The target was a MarR-family DNA-binding transcriptional regulator from Hyphomicrobiales. The site was a patch of helices and adjoining loops, mixing charged and hydrophobic side chains.

Target sequence: MTSTPDDAAVSAWVALARAYRLAFATFEARLKAENLPPMAWYDALWELEKAGEAGLRPFELEQAMLFEQYNLSRLVERLARAGLVERCPCPEDRRGQVLSITAEGKATRARMWRVYGAALAETIGGRLDDGELRLLADLLRKLG

Starting nanobody (VHH): EVQLVESGGGLVQAGGSLRLSCVASGIISSDNGMAWYRQPPGNERDWVATILDEYTLYADSVKGRFTVSRDNAKNTLYLQMNSLEPEDTATYYCWDTENKIWGQGTLVTVSS

Here is the predicted structure of the unmutated complex.
Amino acid sequence: MTSTPDDAAVSAWVALARAYRLAFATFEARLKAENLPPMAWYDALWELEKAGEAGLRPFELEQAMLFEQYNLSRLVERLARAGLVERCPCPEDRRGQVLSITAEGKATRARMWRVYGAALAETIGGRLDDGELRLLADLLRKLG
Amino acid sequence: EVQLVESGGGLVQAGGSLRLSCVASGIISSDNGMAWYRQPPGNERDWVATILDEYTLYADSVKGRFTVSRDNAKNTLYLQMNSLEPEDTATYYCWDTENKIWGQGTLVTVSS
Repeated sequence: MTSTPDDAAVSAWVALARAYRLAFATFEARLKAENLPPMAWYDALWELEKAGEAGLRPFELEQAMLFEQYNLSRLVERLARAGLVERCPCPEDRRGQVLSITAEGKATRARMWRVYGAALAETIGGRLDDGELRLLADLLRKLG
Repeated sequence: EVQLVESGGGLVQAGGSLRLSCVASGIISSDNGMAWYRQPPGNERDWVATILDEYTLYADSVKGRFTVSRDNAKNTLYLQMNSLEPEDTATYYCWDTENKIWGQGTLVTVSS
């Protein structure tokens, strides 16, 4: 006889999955309505902005990003071709690259944040008070 | 050899419109990211707009007033500038983000 998960655990999982899916879809839709790039671009640009002039190697960027990428190399290529990210030779490995954000990338990230942040405030931020938001974040940190 | 040639600059009243063109000669991939920059008198070049694939990206100062587009059949990048302000006075440059090539620039002067 395999163990059956508690009803509360199943309910929490389903609620979490649905909330994530709805919120993410809202963020993507709002960016698209403004002719802005998708969330994956924001994720990469923000991590590179936080890294500053030191930048990140592709592996480090992948580990830092909030959202999983099907093909990180393709994402980085598009960011570079858009002029938002630069590729520089890695000081420790001539075959490697260090990625850094450009001024244009910072400007684009900031504009995307005004749209994405507003959507976040309306969805997650608008439906829970500050105490509930803090509790939710604390509870979720126990899971990961 | 690849060259970028801008045109369409000139003198325009505040509130007016201009359309700039940038024609590429030589071998340029139609998929290259292309951008507009501008250099106000006595200042550094500032980013204006970029186009890559379906994405058009803008500096805050021009969002809603300027539109970047391109015609791949003519190897031409466009910048439609509406609701021009004296602060838009600058030399406007076309930039190929992949080949890192500048055009020669076209002067736009917006009078009050």

Each chain is numbered sequentially, so nanobody positions do not follow an antibody numbering scheme. All structures and binding outcomes here were computed, not measured. Each candidate was built on the running best and compared with it, and every replacement was in the nanobody.

The first candidate, T50V with A59E in CDR2, ranked far worse. Thr50 had rested against target Ala82, while Ala59 only grazed target Arg111. The model could no longer place the nanobody with confidence, so neither replacement could be singled out.

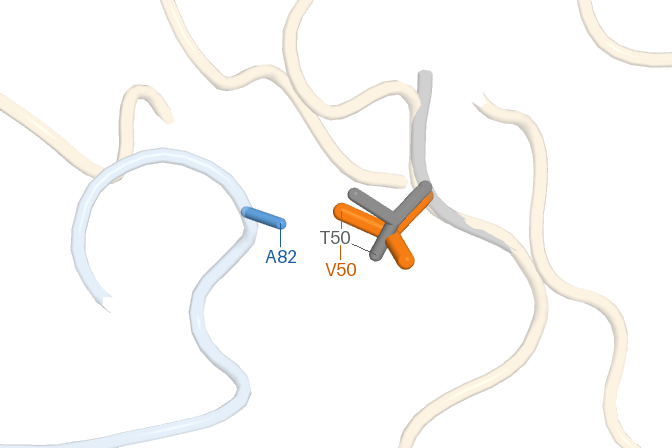
T50V overlaid on the earlier pose near target Ala82, with the old side chain gray, the new one orange and target residues blue. Here and below, any dashes link polar atoms that lie close in one sampled model; the text follows the consensus of the predictions, so the two can differ.

D31G in CDR1 was predicted to be neutral. Position 31 hydrogen-bonded to target Arg81 through its backbone both before and after, which probably made the side chain dispensable. The starting design remained the running best.

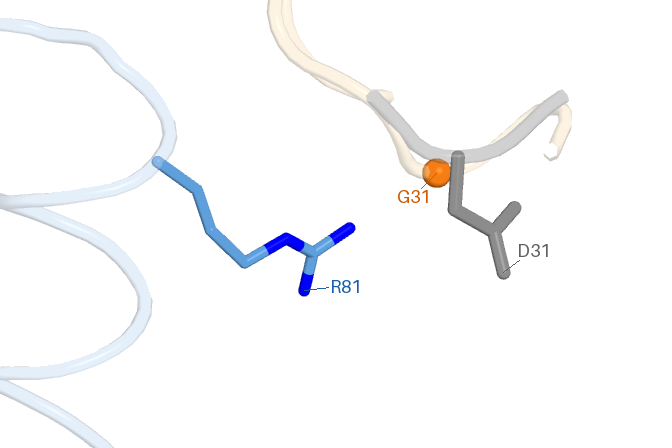
D31G beside target Arg81.

Pairing Y55W in CDR2 with T97N in CDR3 gave a predicted gain. Tyr55 had lain against target Pro37, Pro38 and Trp41, and the broader tryptophan kept those contacts while reaching Arg78. Asn97 retained threonine's hydrogen bond to the backbone of target Arg81 and added one to that of Ala80. Nanobody Thr56 also gained a hydrogen bond to target Asn35, though nanobody Glu98 stopped packing against Arg81. Either replacement could have helped, and both were carried forward.

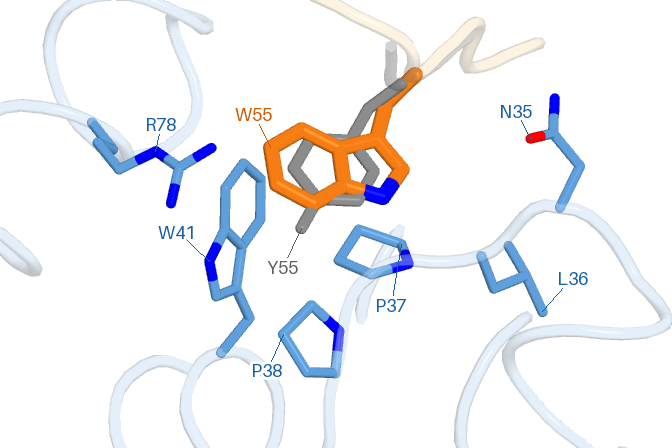
Y55W with target Asn35, Leu36, Pro37, Pro38, Trp41 and Arg78.

D53E in CDR2 ranked better and joined the running best. Aspartate and glutamate each formed a salt bridge with target Arg78, so the contacts alone did not explain the gain. The longer side chain may have met the arginine with less strain.

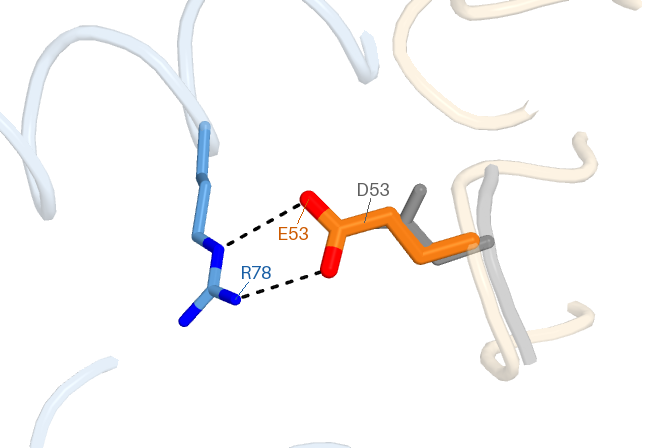
D53E beside target Arg78.

Combining D31G with E98H in CDR3 made the nanobody more likely to bind, by the model. Glu98 had formed a salt bridge with target Arg81. His98 instead lay against that arginine and hydrogen-bonded to it and to the backbone of target Ala80. Gly31 lost the backbone bond to Arg81 as the pose shifted. Nanobody Ser29, Trp47 and Leu52 picked up contacts with target Arg81, Arg111 and Leu84, respectively, while Tyr37 and Trp47 gave up interactions with target Glu104, and Thr50 left target Ala82.

The earlier neutrality of D31G pointed toward histidine as the cause, although E98H was never tried alone. Both replacements entered the running best.

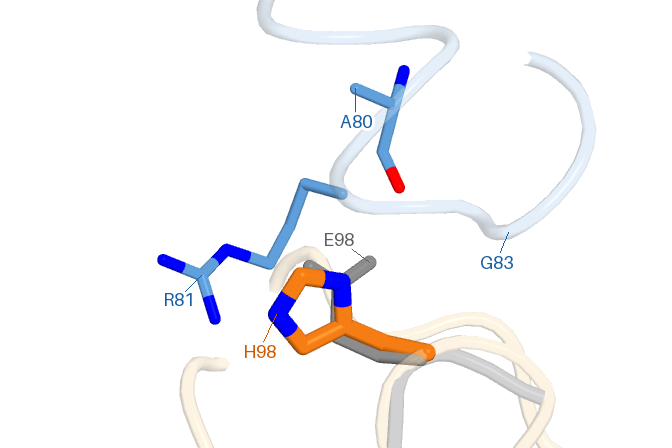
E98H with target Ala80, Arg81 and Gly83, the old binder overlaid on the new pose.

G33T in CDR1 produced a large predicted loss. Gly33 had made a backbone-to-backbone hydrogen bond with target Arg81, and with threonine no reliable pose emerged. Such a close approach may leave no room for a side chain, or may require a backbone shape that glycine adopts most easily.

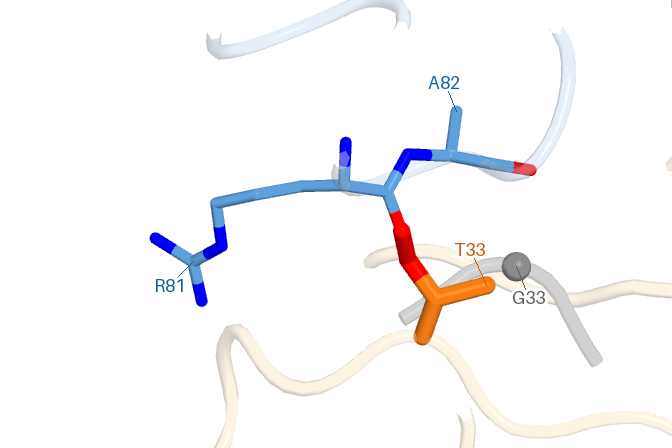
G33T near target Arg81 and Ala82.

The candidate carrying G33L and N97Y also ranked far worse, and its placement was uncertain. In the running best, Asn97 hydrogen-bonded to the backbone of target Ala82 and sat against Gly83 and Glu104. Both replacements added bulk close to the target's main chain, and either might have crowded it.

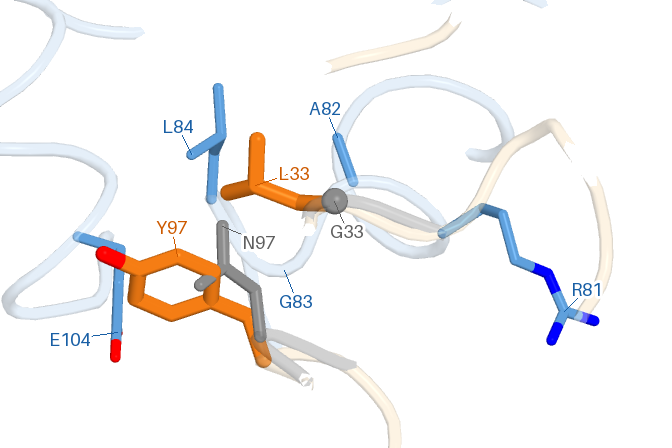
N97Y and G33L overlaid on the earlier pose near target Arg81, Ala82, Gly83, Leu84 and Glu104.

S29V in CDR1 left the ranking essentially unchanged and was not kept. Ser29 had touched target Arg81, whereas valine found no stable partner. Nanobody Ser30 gained a backbone hydrogen bond to Arg81 while His98 lost its bond to that residue, so the changes may have offset each other.

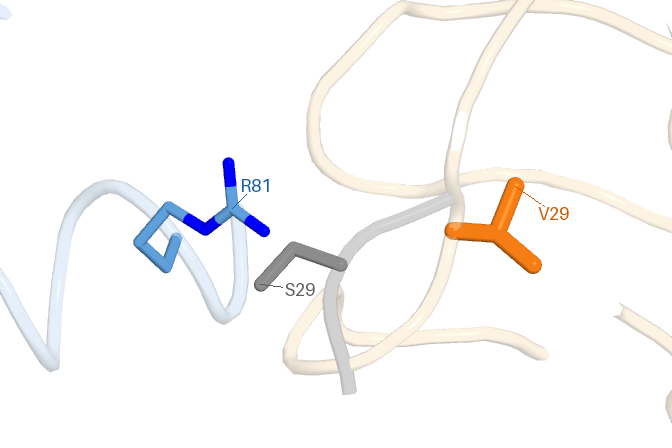
S29V beside target Arg81.

L57I in CDR2 was predicted to be neutral too. Leucine had contacted target Leu36 and Arg111, and isoleucine retained only Leu36. Nanobody Leu52 also lost touch with target Trp41. This hydrophobic spot seemed to tolerate a change in branching, but Leu57 stayed.

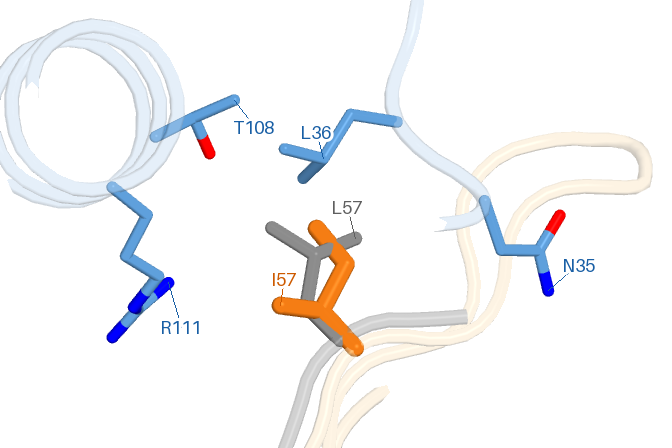
L57I with target Asn35, Leu36, Thr108 and Arg111.

With N32Q in CDR1 and N97R, the nanobody was much less likely to bind, by the model. Asn32 had hydrogen-bonded to target Arg81, and Asn97 to the backbone of target Ala82. No dependable pose remained. Longer side chains may have overshot those partners, and arginine added positive charge near an already basic surface, but the two effects could not be separated.

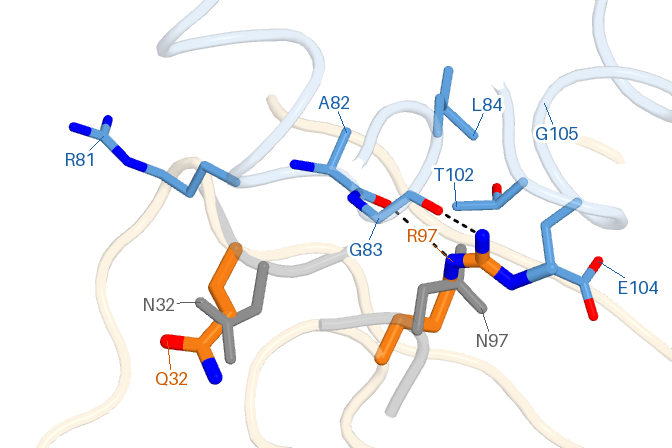
N97R and N32Q near target Arg81, Ala82, Gly83, Leu84 and Glu104.

Restoring two starting residues through W55Y and H98E ranked far worse. Trp55 had spread across target Asn35, Leu36, Pro37, Pro38 and Trp41, while tyrosine covered only the prolines and Trp41. Glu98 traded histidine's packing and hydrogen bonds for the old salt bridge with target Arg81. The pose shifted, recovering nanobody Tyr37's contacts with target Glu104 but losing others, including Trp47's with target Arg111. This supported tryptophan and histidine as a pair, and showed that adding a salt bridge need not improve a design.

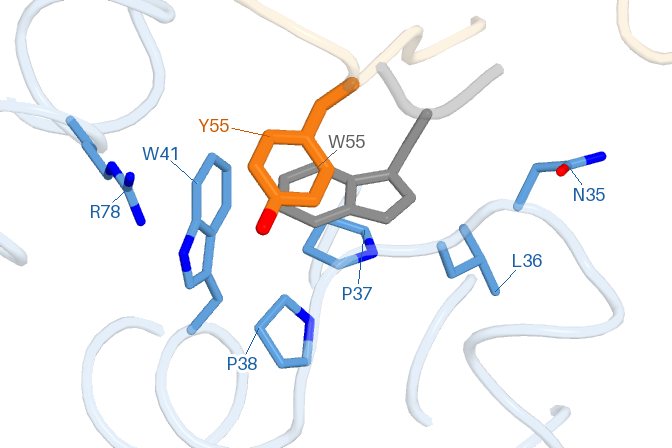
W55Y with target Asn35, Leu36, Pro37, Pro38, Trp41 and Arg78.

E53Y was predicted to be deleterious. Like glutamate, tyrosine touched target Trp41, but it replaced the salt bridge to target Arg78 with packing and a hydrogen bond to that residue's backbone. Nanobody Glu54 took over the salt bridge, and Gly33 moved its backbone bond from target Arg81 to Ala82. These adjustments apparently did not make up for losing the acid at position 53.

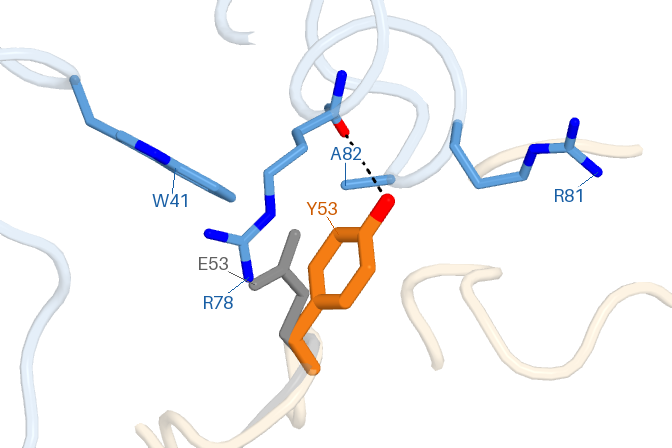
E53Y with target Trp41, Arg78, Arg81 and Ala82.

K100Y in CDR3 brought a predicted loss. Lys100 had paired with target Glu104, whereas tyrosine hydrogen-bonded to target Glu86. Elsewhere, nanobody Ser29 left target Arg81 and Thr56 lost its backbone-to-backbone bond with target Asn35. A positive charge probably suited this acidic corner better than an uncharged ring.

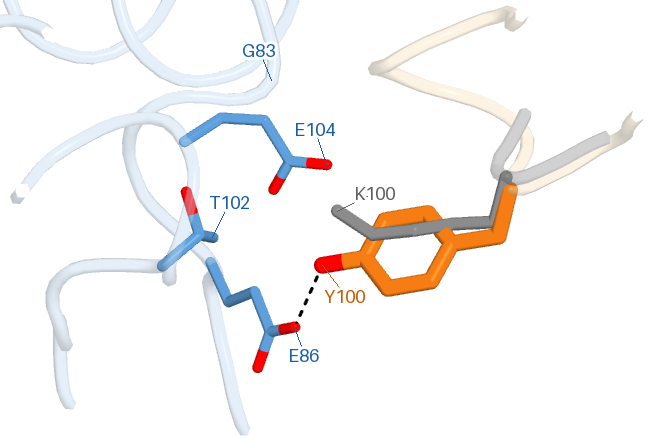
K100Y with target Gly83, Glu86, Thr102 and Glu104.

G33L on its own ranked far worse. As with threonine, the pose that allowed glycine's backbone bond to target Arg81 gave way to an uncertain one, reinforcing the inference that position 33 needed glycine. G33L was therefore enough to account for the earlier loss with N97Y, leaving that tyrosine's own effect unknown.

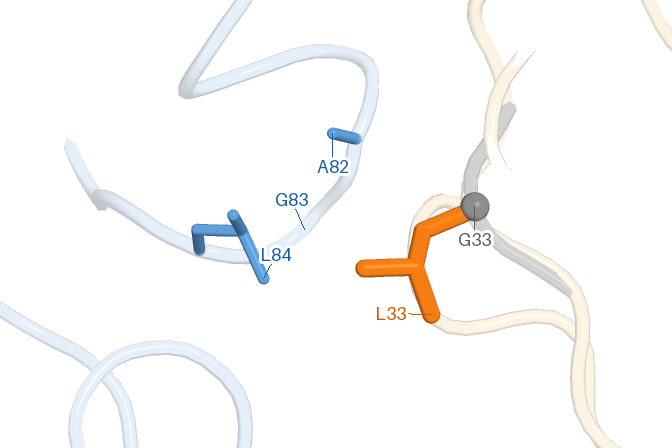
G33L overlaid on the earlier pose near target Ala82, Gly83 and Leu84.

S29D with G31F, both in CDR1, was predicted to be strongly deleterious. Asp29 turned serine's contact with target Arg81 into a salt bridge, but Phe31 found no lasting partner where glycine had brushed Arg81 and Ala82. Despite some new contacts, nanobody Gly33 lost its backbone bond to Arg81, and Thr56's bonding to target Asn35 was rearranged. The loop may have been displaced, though which replacement was responsible remained unclear.

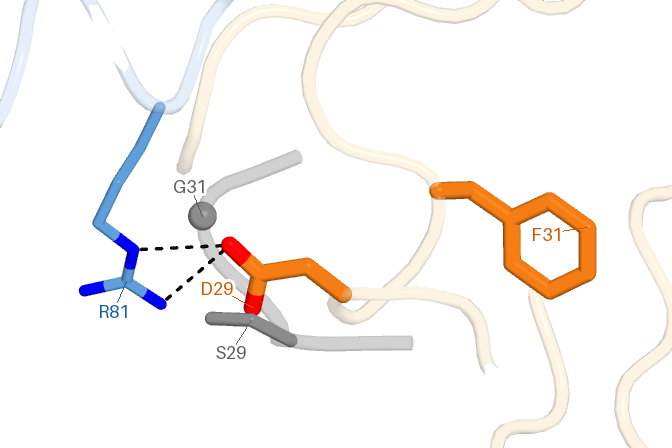
S29D and G31F near target Arg81.

Together, E53D and K100F caused a large predicted loss, with no trustworthy pose. Glu53 and Lys100 had formed salt bridges with target Arg78 and Glu104, respectively. Shortening the acid while removing the positive charge plausibly weakened both anchors, in keeping with the earlier results at each position.

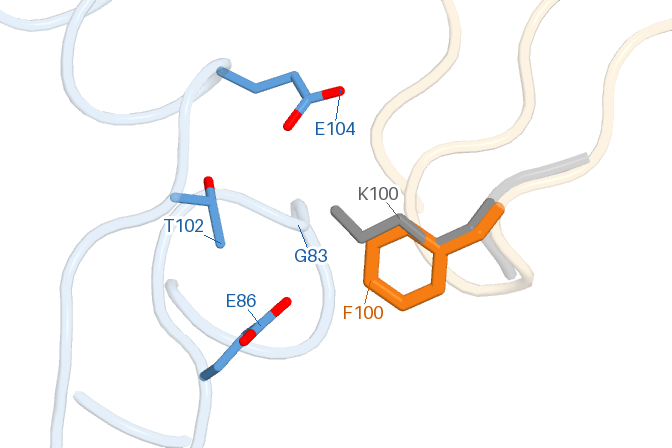
K100F overlaid on the earlier pose near target Gly83, Glu86, Thr102 and Glu104.

L52P in CDR2 ranked far worse. Leu52 had nestled against target Trp41 and Leu84, and the proline variant could not be positioned confidently. Proline has less reach, lacks a backbone NH and constrains the chain, so it may have disrupted both the packing and the loop's shape.

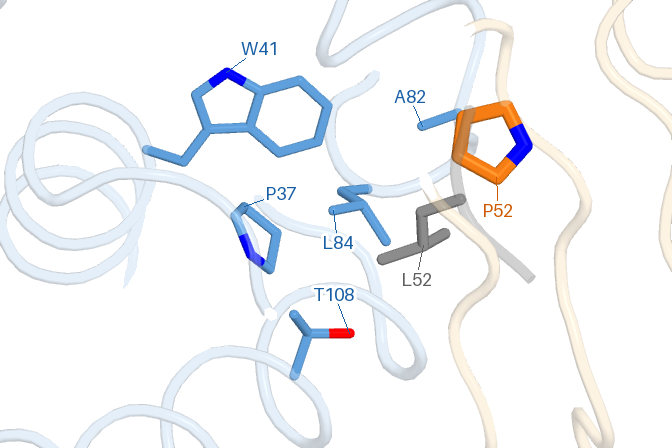
L52P overlaid on the earlier pose near target Pro37, Trp41, Ala82, Leu84 and Thr108.

The overall best design carried D31G, D53E, Y55W, T97N and E98H. It ranked far better than the start and had a confidently predicted interface.

Final sequence: EVQLVESGGGLVQAGGSLRLSCVASGIISSGNGMAWYRQPPGNERDWVATILEEWTLYADSVKGRFTVSRDNAKNTLYLQMNSLEPEDTATYYCWDNHNKIWGQGTLVTVSS

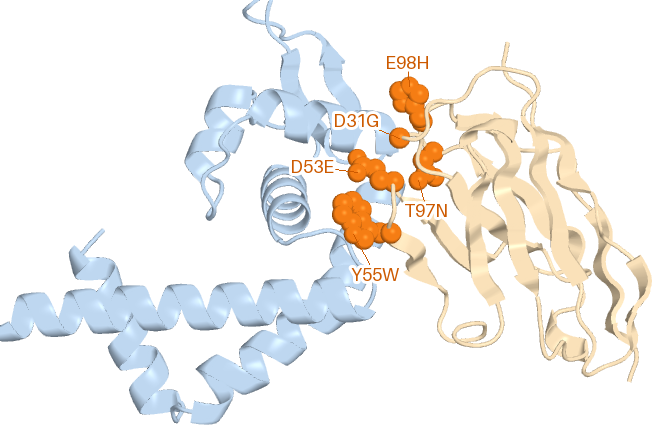
The final complex, with the target pale blue, the binder pale orange and side chains that differ from the start as orange spheres.

Against this target, the predictions favored a close fit around target Arg81 and its neighboring backbone. The nanobody supplied that with glycine at 33, compact hydrogen-bonding asparagines at 32 and 97, and histidine at 98, although only the glycine was tested in isolation. The target's hydrophobic patch around Leu36, Pro37, Pro38, Trp41 and Leu84 was best served by a broad aromatic at nanobody position 55, leucine at 52, and leucine or isoleucine at 57.

The favored charges were glutamate at 53 facing target Arg78 and lysine at 100 facing target Glu104. Framework Asp60 and Lys63 also paired with target Arg114 and Glu34, but were never varied. The predictions argued against adding a side chain at 33, placing proline at 52, or swapping the charges at 53 and 100 for aromatic rings. More tentatively, since those replacements came in pairs, they also discouraged bulk at 31 and 97.